The target is a protein annotated as RNA polymerase subunit sigma-70 from an unclassified Sporosarcina, possibly just one domain of it. Its binding site combines a helical surface with an extended, acidic loop near the C-terminus. The binder is an antibody Fv. All structures and binding effects described here are computed, and none is measured.

Target sequence: MKKRGKIKKGLVSQLKENGTTAQHHMDMVDNYLTMWDMAQALEVDFHNNGVKVMTSTGSKINPSIPEYTKTNNQMLRLLSEMGLKPVRQEPEVDPDEDY

Starting antibody: VH: EVQLLESGGGLVQPGGSLRLTCATSGFTFSKYDMSWVRQAPGKGLEWVSSYSSKGNKIYYADSVKGRFTISRDNSKSTLSLHMNSLRAEDSALYFCAKGPKDLPYYGLFLSWGQGTLVTVSS VL: DIQMTQSPSTLSASVGDRVTITCRASQSIVIKLAWYQQKPGKAPKLLIYTADFLRSGVPSRFSGSGSGTEFTLTISSLQPDDFATYYCQHFLYYPATFGQGTKVEIK

Backbone model:
């Protein structure tokens, strides 16, 4: 939740730096964050339920994994359309960061 | 300063057992994923096992599953690897590695110890 | 499981050269890729994670790029301290797997 806010802040900051803060760019940031929410849920699913799932015919890859990669590829495409870069930080940054 | 110190390596016969220990300091141990990664002499890196901080999930490489047991003691800030039924192919330098605080970094290794050498030879 | 393949296995270069190392994943890992440097007798050191994010304290001559299945590590002007073995590694899910390594040697 706090990480979501830091991502939004970082993307909006890049838009301001580029001089592109029209309503459609803000709507695209909202669309990006919606896909981010979906990707988080998919990642939680394969983390909690495993990389492989059992079916009546044996073990197969958790369908959340290909959906996760597909969603993330679409997110990268959306950033490219906005002329923006992914928001990343060092894994051990500032205790104030939401995890 | 993050510090990781492995110990417990040595020479052991095939079928034998060893316990590796990683003493840690400089970070809140209980908040971080911890891992073992090994390197056979002159070879590349191979992930062995991880113990996640969140959810207390444990993961093993197929090559060691059923033979190795990872454990962590948050009160002593130590990670351990109990190795049973050792084989020649387990001979390697074993590194303790500190992962990130929290998901989604499954197997990202931020800080490494210098390793402890395990030699399995008859 | 995801296999990581590096090329070349060995690279001879001179100080000042631009060096490029390639890493290929057997399936998409999006940007969940790390690069490590290892010198003989030393532990690996994380240089880059999430494909292109340079870790604090790593010289700016190191850079990463790529997404999906194709990734590169570039050293813009090779320095004496950069002669080492480099590994790529994915961190999308367990098992975490490494490339075979690329040894960068002095020409």
């Amino acid at each position: 939740m706090k990480k979501r806010g830091k991502i939004k802040k970082g993307l909006v900051s890049q838009l301001k730096e580029n001089g592109t803060t029209a309503q459609h760019h803000m709507d695209m940031v909202d669309n990006y964050l919606t896909m981010w929410d979906m990707a988080q849920a998919l990642e939680v699913d394969f983390h909690n339920n495993g990389v492989k799932v059992m079916t009546s015919t044996g073990s197969k890859i958790n369908p959340s994994i290909p959906e996760y990669t597909k969603t993330n590829n679409q997110m990268l495409r959306l950033l490219s359309e906005m002329g923006l870069k992914p928001v990343r930080q060092e894994p051990e940054v500032d205790p104030d960061e939401d995890y | 300063e993050v510090q990781l110190l492995e110990s417990g390596g040595g020479l052991v016969q095939p079928g034998g057992s060893l316990r590796l220990t990683c003493a840690t300091s400089g970070f809140t141990f209980s908040k971080y994923d911890m891992s073992w990664v090994r390197q056979a002499p002159g070879k590349g890196l191979e992930w062995v096992s991880s113990y996640s901080s969140k959810g207390n999930k444990i993961y093993y490489a197929d090559s060691v599953k059923g033979r190795f047991t990872i454990s962590r003691d948050n009160s002593k800030s130590t990670l351990s690897l109990h190795m049973n039924s050792l084989r020649a192919e387990d001979s390697a330098l074993y590194f303790c590695a500190k992962g990130p605080k929290d998901l989604p970094y499954y197997g990202l290794f931020l800080s490494w110890g210098q390793g402890t050498l395990v030699t399995v030879s008859s | 499981d995801i296999q990581m393949t590096q090329s070349p296995s060995t690279l001879s270069a001179s100080v000042g050269d631009r060096v490029t190392i390639t890493c290929r994943a057997s399936q998409s890992i999006v940007i969940k890729l790390a690069w490590y440097q290892q010198k003989p007798g030393k532990a690996p050191k994380l240089l880059i994670y999430t494909a292109d994010f340079l870790r604090s304290g790593v010289p700016s001559r190191f850079s990463g790029s790529g997404s999906g299945t194709e990734f590169t590590l570039t050293i813009s002007s090779l320095q004496p301290d950069d002669f080492a073995t480099y590994y790529c590694q994915h961190f999308l899910y367990y098992p975490a797997t490494f490339g075979q390594g690329t040894k960068v040697e002095i020409k």

Numbering is sequential along each chain. H: and L: mark the antibody's heavy and light chains, and residues without a prefix belong to the target. At the start, CDR-H3 lies against His47 and Pro91, CDR-L1 and CDR-L3 cover the helix around Tyr68, and CDR-L2 meets the loop at Arg88. Each mutant is made from and compared with the template, the best design so far.

H:p.Tyr106Pro is predicted to be deleterious. The tyrosine packs against His47, whereas the proline mutant yields no reliable model of the complex. Proline restricts the backbone and has little reach, so it may distort CDR-H3. The template is unchanged.

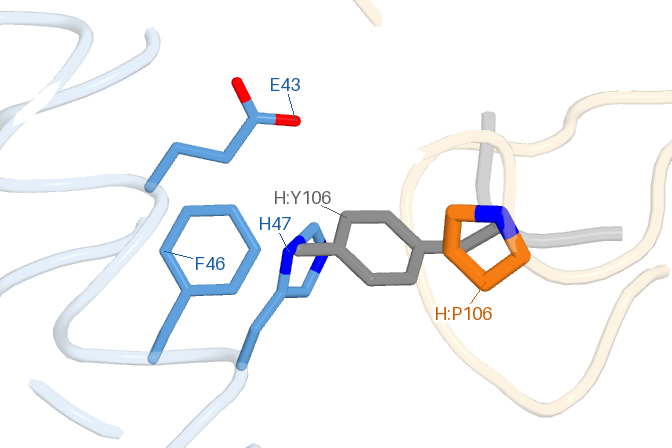
H:p.Tyr106Pro near Glu43, Phe46 and His47, with the old side chain in gray, the new one in orange and target residues in blue. Dashes in these pictures mark polar contacts in a single prediction; the text counts only contacts that most of the models share.

H:p.Tyr106Met/L:p.Ser28Thr is favored by the calculation and becomes the template. Methionine preserves the packing on His47, so an aromatic ring seems unnecessary here. In CDR-L1, serine only grazes Thr69 and Asn73, while threonine, with its extra methyl group, settles against Thr69. Elsewhere, H:Lys101 reaches Asp94 and L:Arg55 forms a salt bridge with Glu92, although L:Phe53 leaves Glu90. The credit cannot be divided between the edits.

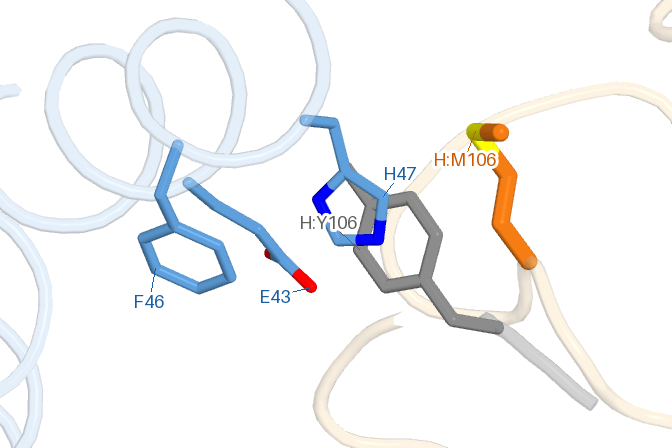
H:p.Tyr106Met beside Glu43, Phe46 and His47.

With H:p.Leu110Gly, predicted binding is weaker, and the edit is dropped. This CDR-H3 leucine rests on Pro91 and Glu92, but glycine merely brushes Pro95. The antibody shifts, and the new contacts with Asp94 and Glu92 disappear. The leucine's bulk probably helps seat the target loop.

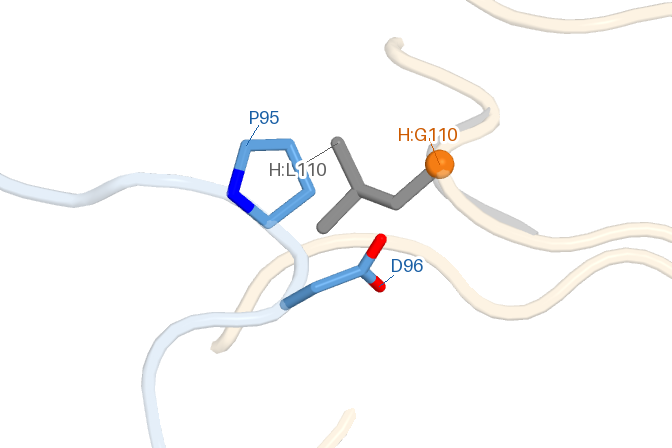
H:p.Leu110Gly with Pro95 and Asp96, the old binder superimposed on the new pose.

L:p.Leu92Tyr/L:p.Tyr94Glu, in CDR-L3, is disfavored and set aside. L:Tyr92 keeps the leucine's packing on Tyr68 and adds a hydrogen bond to Thr69, while L:Glu94 lies against Val51, which the tyrosine scarcely reaches. L:Lys32 also gains a hydrogen bond to Tyr68. However, L:Thr28 loses Thr69, L:Val30 loses Tyr68 and H:Lys101 loses Asp94. The new polar contacts apparently fail to repay the lost packing.

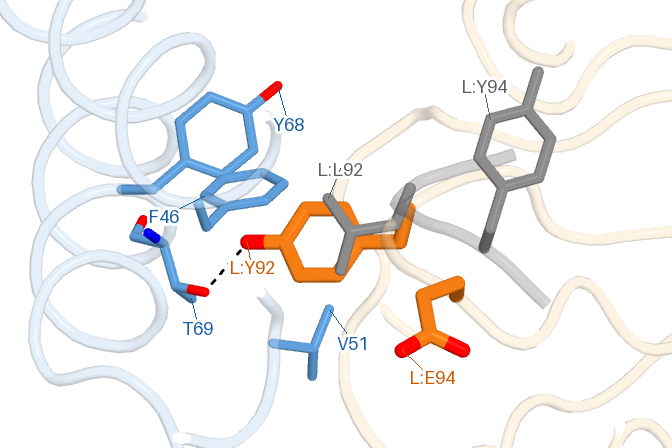
L:p.Leu92Tyr/L:p.Tyr94Glu with Phe46, Val51, Tyr68 and Thr69.

L:p.Lys32Tyr/L:p.Ser56Glu is predicted to be strongly deleterious and is discarded. In the template, L:Lys32 forms a salt bridge with Glu43 and leans on Tyr68, while L:Ser56 just grazes Glu90. The mutant has no dependable pose. Removing the salt bridge and placing an acid near the acidic loop could each contribute.

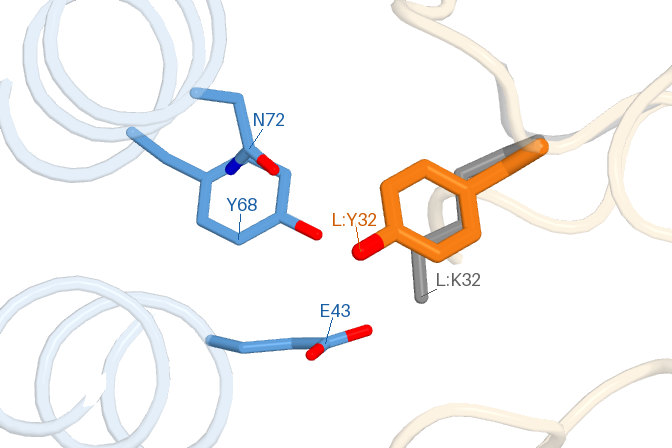
L:p.Lys32Tyr with Glu43, Tyr68 and Asn72, the mutant superimposed on the template's pose.

H:p.Asp102Ser is predicted to be roughly neutral, so the template stays. The aspartate has no persistent target contact, and serine only skims Tyr99. Although L:Val30 slips off Tyr68, this CDR-H3 side chain seems to contribute little.

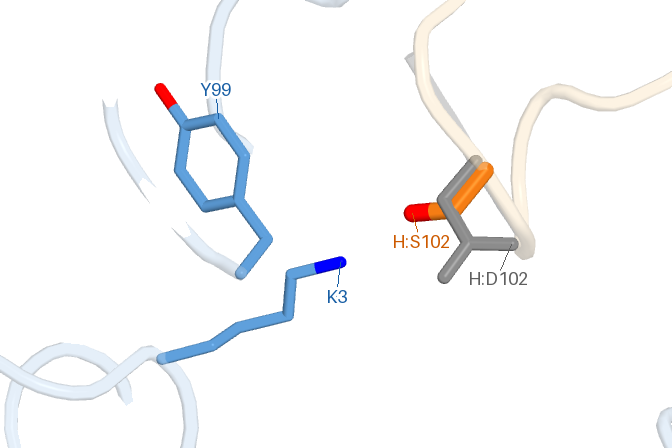
H:p.Asp102Ser with Lys3 and Tyr99.

For H:p.Tyr105Leu/L:p.Ile31Leu, predicted binding is stronger, and both edits enter the template. H:Leu105 gives up the tyrosine's hydrogen bond to the Gln89 backbone but still covers Pro91. L:Leu31 packs against Leu76, which isoleucine hardly touches, perhaps because leucine branches farther from the backbone. In addition, H:Lys98 forms a salt bridge with Glu92, H:Pro104 meets Gln89 and L:Phe53 meets Pro86. A better nonpolar fit is plausible, though neither edit is tested alone.

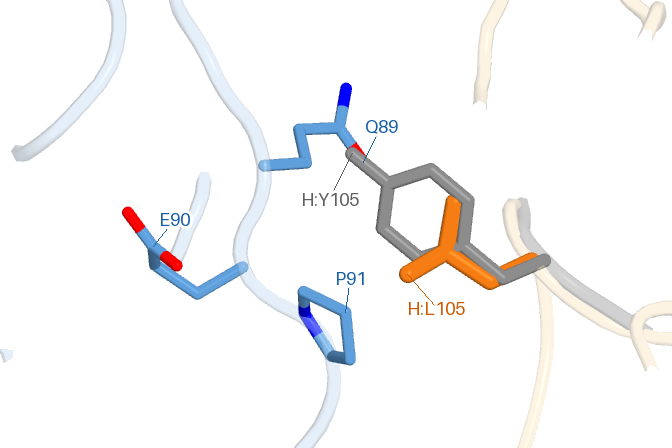
H:p.Tyr105Leu beside Gln89, Glu90 and Pro91.

L:p.Arg55Tyr is predicted to be beneficial and is carried forward. In the current template, this CDR-L2 arginine no longer pairs with Glu92 and makes only glancing contact with Arg88. Tyrosine packs on Pro91 and hydrogen-bonds to Glu92, although L:Phe53 loses Pro86. An aromatic ring suits the proline's nonpolar face and the hydroxyl suits the neighboring carboxylate, which likely explains the gain.

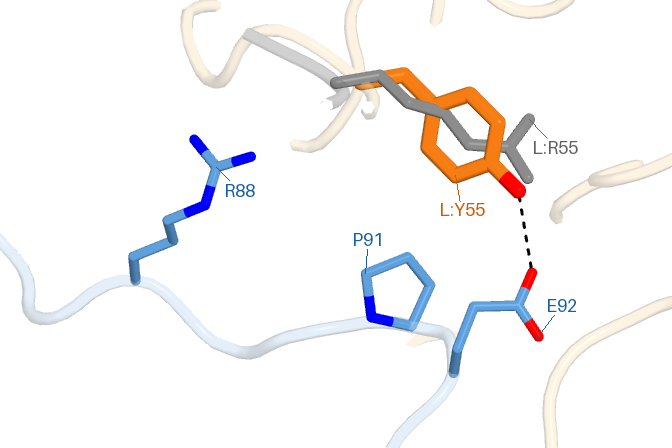
L:p.Arg55Tyr with Arg88, Pro91 and Glu92.

The calculation strongly disfavors H:p.Leu103Asn, which is not retained. This CDR-H3 leucine nestles against Glu43, Val44 and His47, and its backbone hydrogen-bonds to Lys3. Asparagine holds no lasting contact, and the adjacent H:Pro104 loses Gln89. Though similar in size, a polar amide seems a poor substitute for hydrocarbon on this helix.

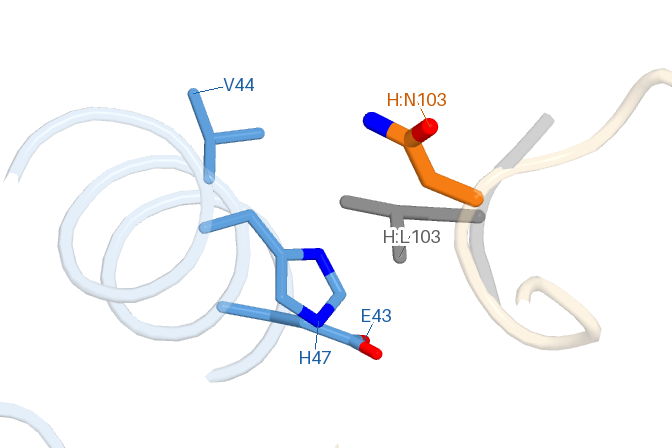
H:p.Leu103Asn with Glu43, Val44 and His47.

Predicted binding is much weaker with H:p.Tyr32Ser/H:p.Pro100Glu, and the template stands. Serine loses the tyrosine's faint contact with Glu92. H:Pro100 only brushes Pro91, whereas glutamate lies against Glu92 and hydrogen-bonds to its backbone, bringing like charges together. L:Leu31 also leaves Leu76. Repulsion is a likely cost, but losing the proline's rigidity or the tyrosine's bulk may matter too.

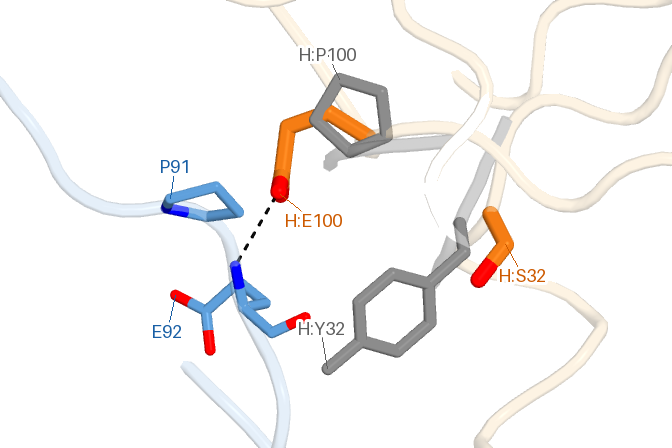
H:p.Tyr32Ser/H:p.Pro100Glu with Pro91 and Glu92.

H:p.Leu103Tyr/L:p.Tyr55Arg is disfavored by the calculation and is not adopted. H:Tyr103 retains Val44 and His47 and adds packing and a hydrogen bond at Asn48, but lacks the leucine's contacts with Glu43 and Lys3. H:Asp102 now touches Lys3, and L:Leu92 loses its backbone hydrogen bond to His47. L:Arg55 forms a salt bridge with Glu92 but leaves Pro91. Because this reversion undoes a favored edit, the decline cannot be assigned to H:Tyr103.

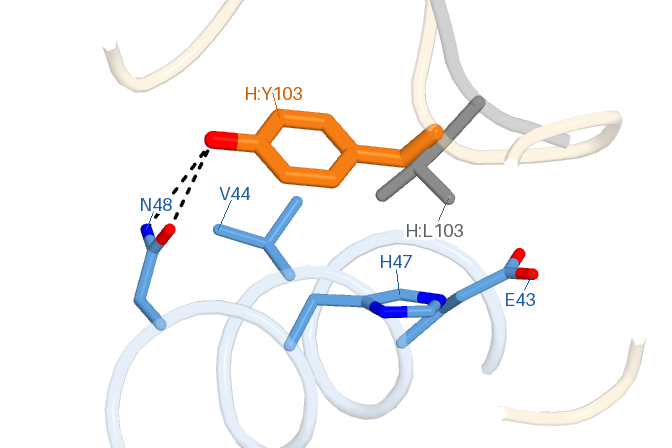
H:p.Leu103Tyr with Glu43, Val44, His47 and Asn48.

For H:p.Lys98Glu/L:p.Tyr94Asp the predicted effect is severely deleterious, and neither edit is kept. In the template, H:Lys98 pairs with Glu92, and L:Tyr94 lightly touches Val51. No trustworthy pose emerges for the mutant. Reversing the charge opposite Glu92 could turn attraction into repulsion, though the aspartate may share responsibility.

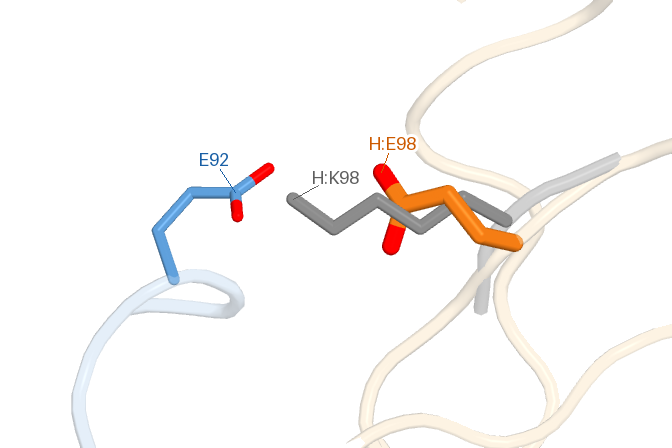
H:p.Lys98Glu with Glu92, the mutant superimposed on the template's pose.

L:p.Lys32Arg/L:p.Phe53Trp gives far weaker predicted binding, leaving the template in place. Arginine keeps the salt bridge to Glu43 and adds a hydrogen bond to Tyr68. Tryptophan extends the phenylalanine's packing from Arg88 to Gln89. Yet the antibody shifts, and framework residue L:Tyr49 loses its hydrogen bond to Arg88. The larger side chains may displace the interface, but the contacts alone hardly explain so large a decline.

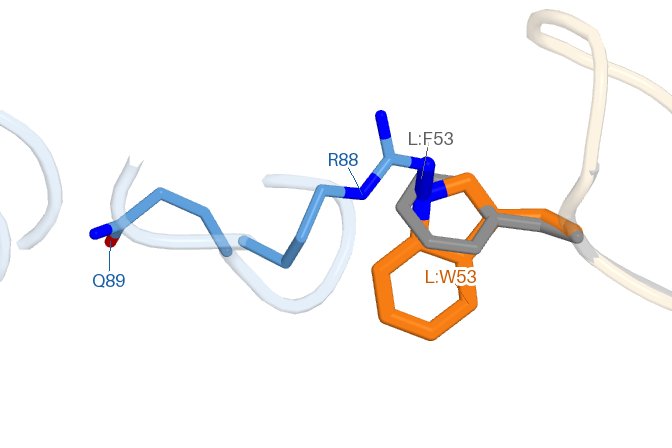
L:p.Phe53Trp with Arg88 and Gln89, the old binder superimposed on the new pose.

L:p.Phe53His/L:p.Tyr94Ser is heavily disfavored and is also dropped. Histidine still lies on Arg88 and adds a hydrogen bond to the Gln89 backbone, while serine, like tyrosine, only grazes Val51. L:Tyr49 switches its hydrogen bond from Arg88 to Glu90, and the backbone bonds from H:Leu103 to Lys3 and from L:Leu92 to His47 vanish. These scattered losses suggest a poorer overall fit, attributable to either edit or both.

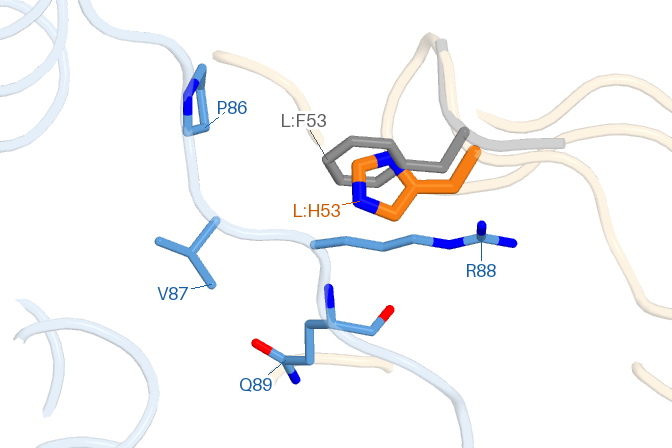
L:p.Phe53His with Pro86, Val87, Arg88 and Gln89.

H:p.Leu105Asn/L:p.Tyr55Arg is predicted to be highly deleterious, and the template is retained. Asparagine still touches Pro91, but offers a polar amide in place of leucine's hydrocarbon. Arginine loses the tyrosine's hold on Pro91 and Glu92 without finding a stable partner, and L:Tyr49 loses its hydrogen bond to the Gln89 backbone. Together the edits probably strip nonpolar cover from Pro91.

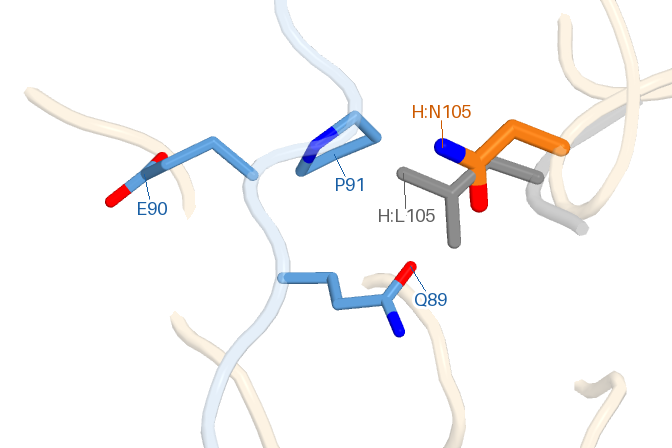
H:p.Leu105Asn with Gln89, Glu90 and Pro91.

The best design overall carries H:p.Tyr105Leu/H:p.Tyr106Met/L:p.Ser28Thr/L:p.Ile31Leu/L:p.Arg55Tyr. Its predicted binding is much stronger than that of the starting antibody, and its interface is modelled with confidence.

Final antibody: VH: EVQLLESGGGLVQPGGSLRLTCATSGFTFSKYDMSWVRQAPGKGLEWVSSYSSKGNKIYYADSVKGRFTISRDNSKSTLSLHMNSLRAEDSALYFCAKGPKDLPLMGLFLSWGQGTLVTVSS VL: DIQMTQSPSTLSASVGDRVTITCRASQTIVLKLAWYQQKPGKAPKLLIYTADFLYSGVPSRFSGSGSGTEFTLTISSLQPDDFATYYCQHFLYYPATFGQGTKVEIK

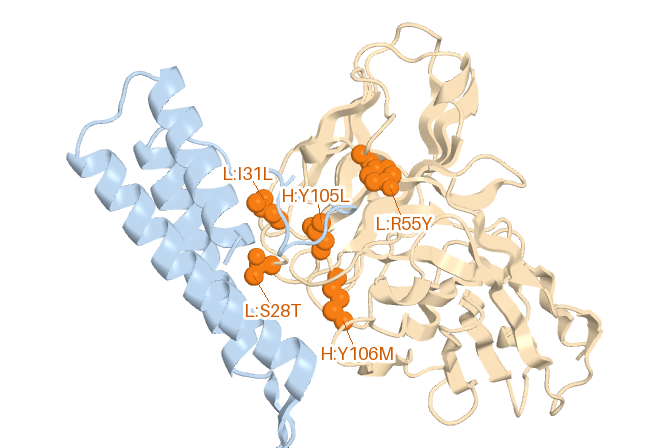
The final complex, with the target in pale blue, the binder in pale orange and side chains that differ from the start as orange spheres.

On the target's helices, the predictions favor nonpolar packing: H:Leu103 against Val44 and His47, H:Met106 against His47, and L:Thr28, L:Val30, L:Leu31 and L:Leu92 along the surface from Tyr68 to Leu76. L:Tyr93 covers Phe46, Val51 and Ile65, although it is never varied. On the loop, they favor surrounding Pro91 with H:Leu105, H:Leu110, L:Tyr49 and L:Tyr55, and keeping L:Phe53 on Arg88. The best design meets Glu43 with L:Lys32, and Glu92 with H:Lys98 and the hydroxyl of L:Tyr55.

The clearest things to avoid, each predicted from a single edit, are proline at H:106, glycine at H:110 and asparagine at H:103, while tyrosine is preferred to arginine at L:55. Paired edits argue more tentatively against acids facing the acidic loop and against replacing L:Lys32, L:Phe53 or L:Tyr94. Throughout, the calculation tends to favor a close nonpolar fit over an added hydrogen bond that disturbs neighboring contacts.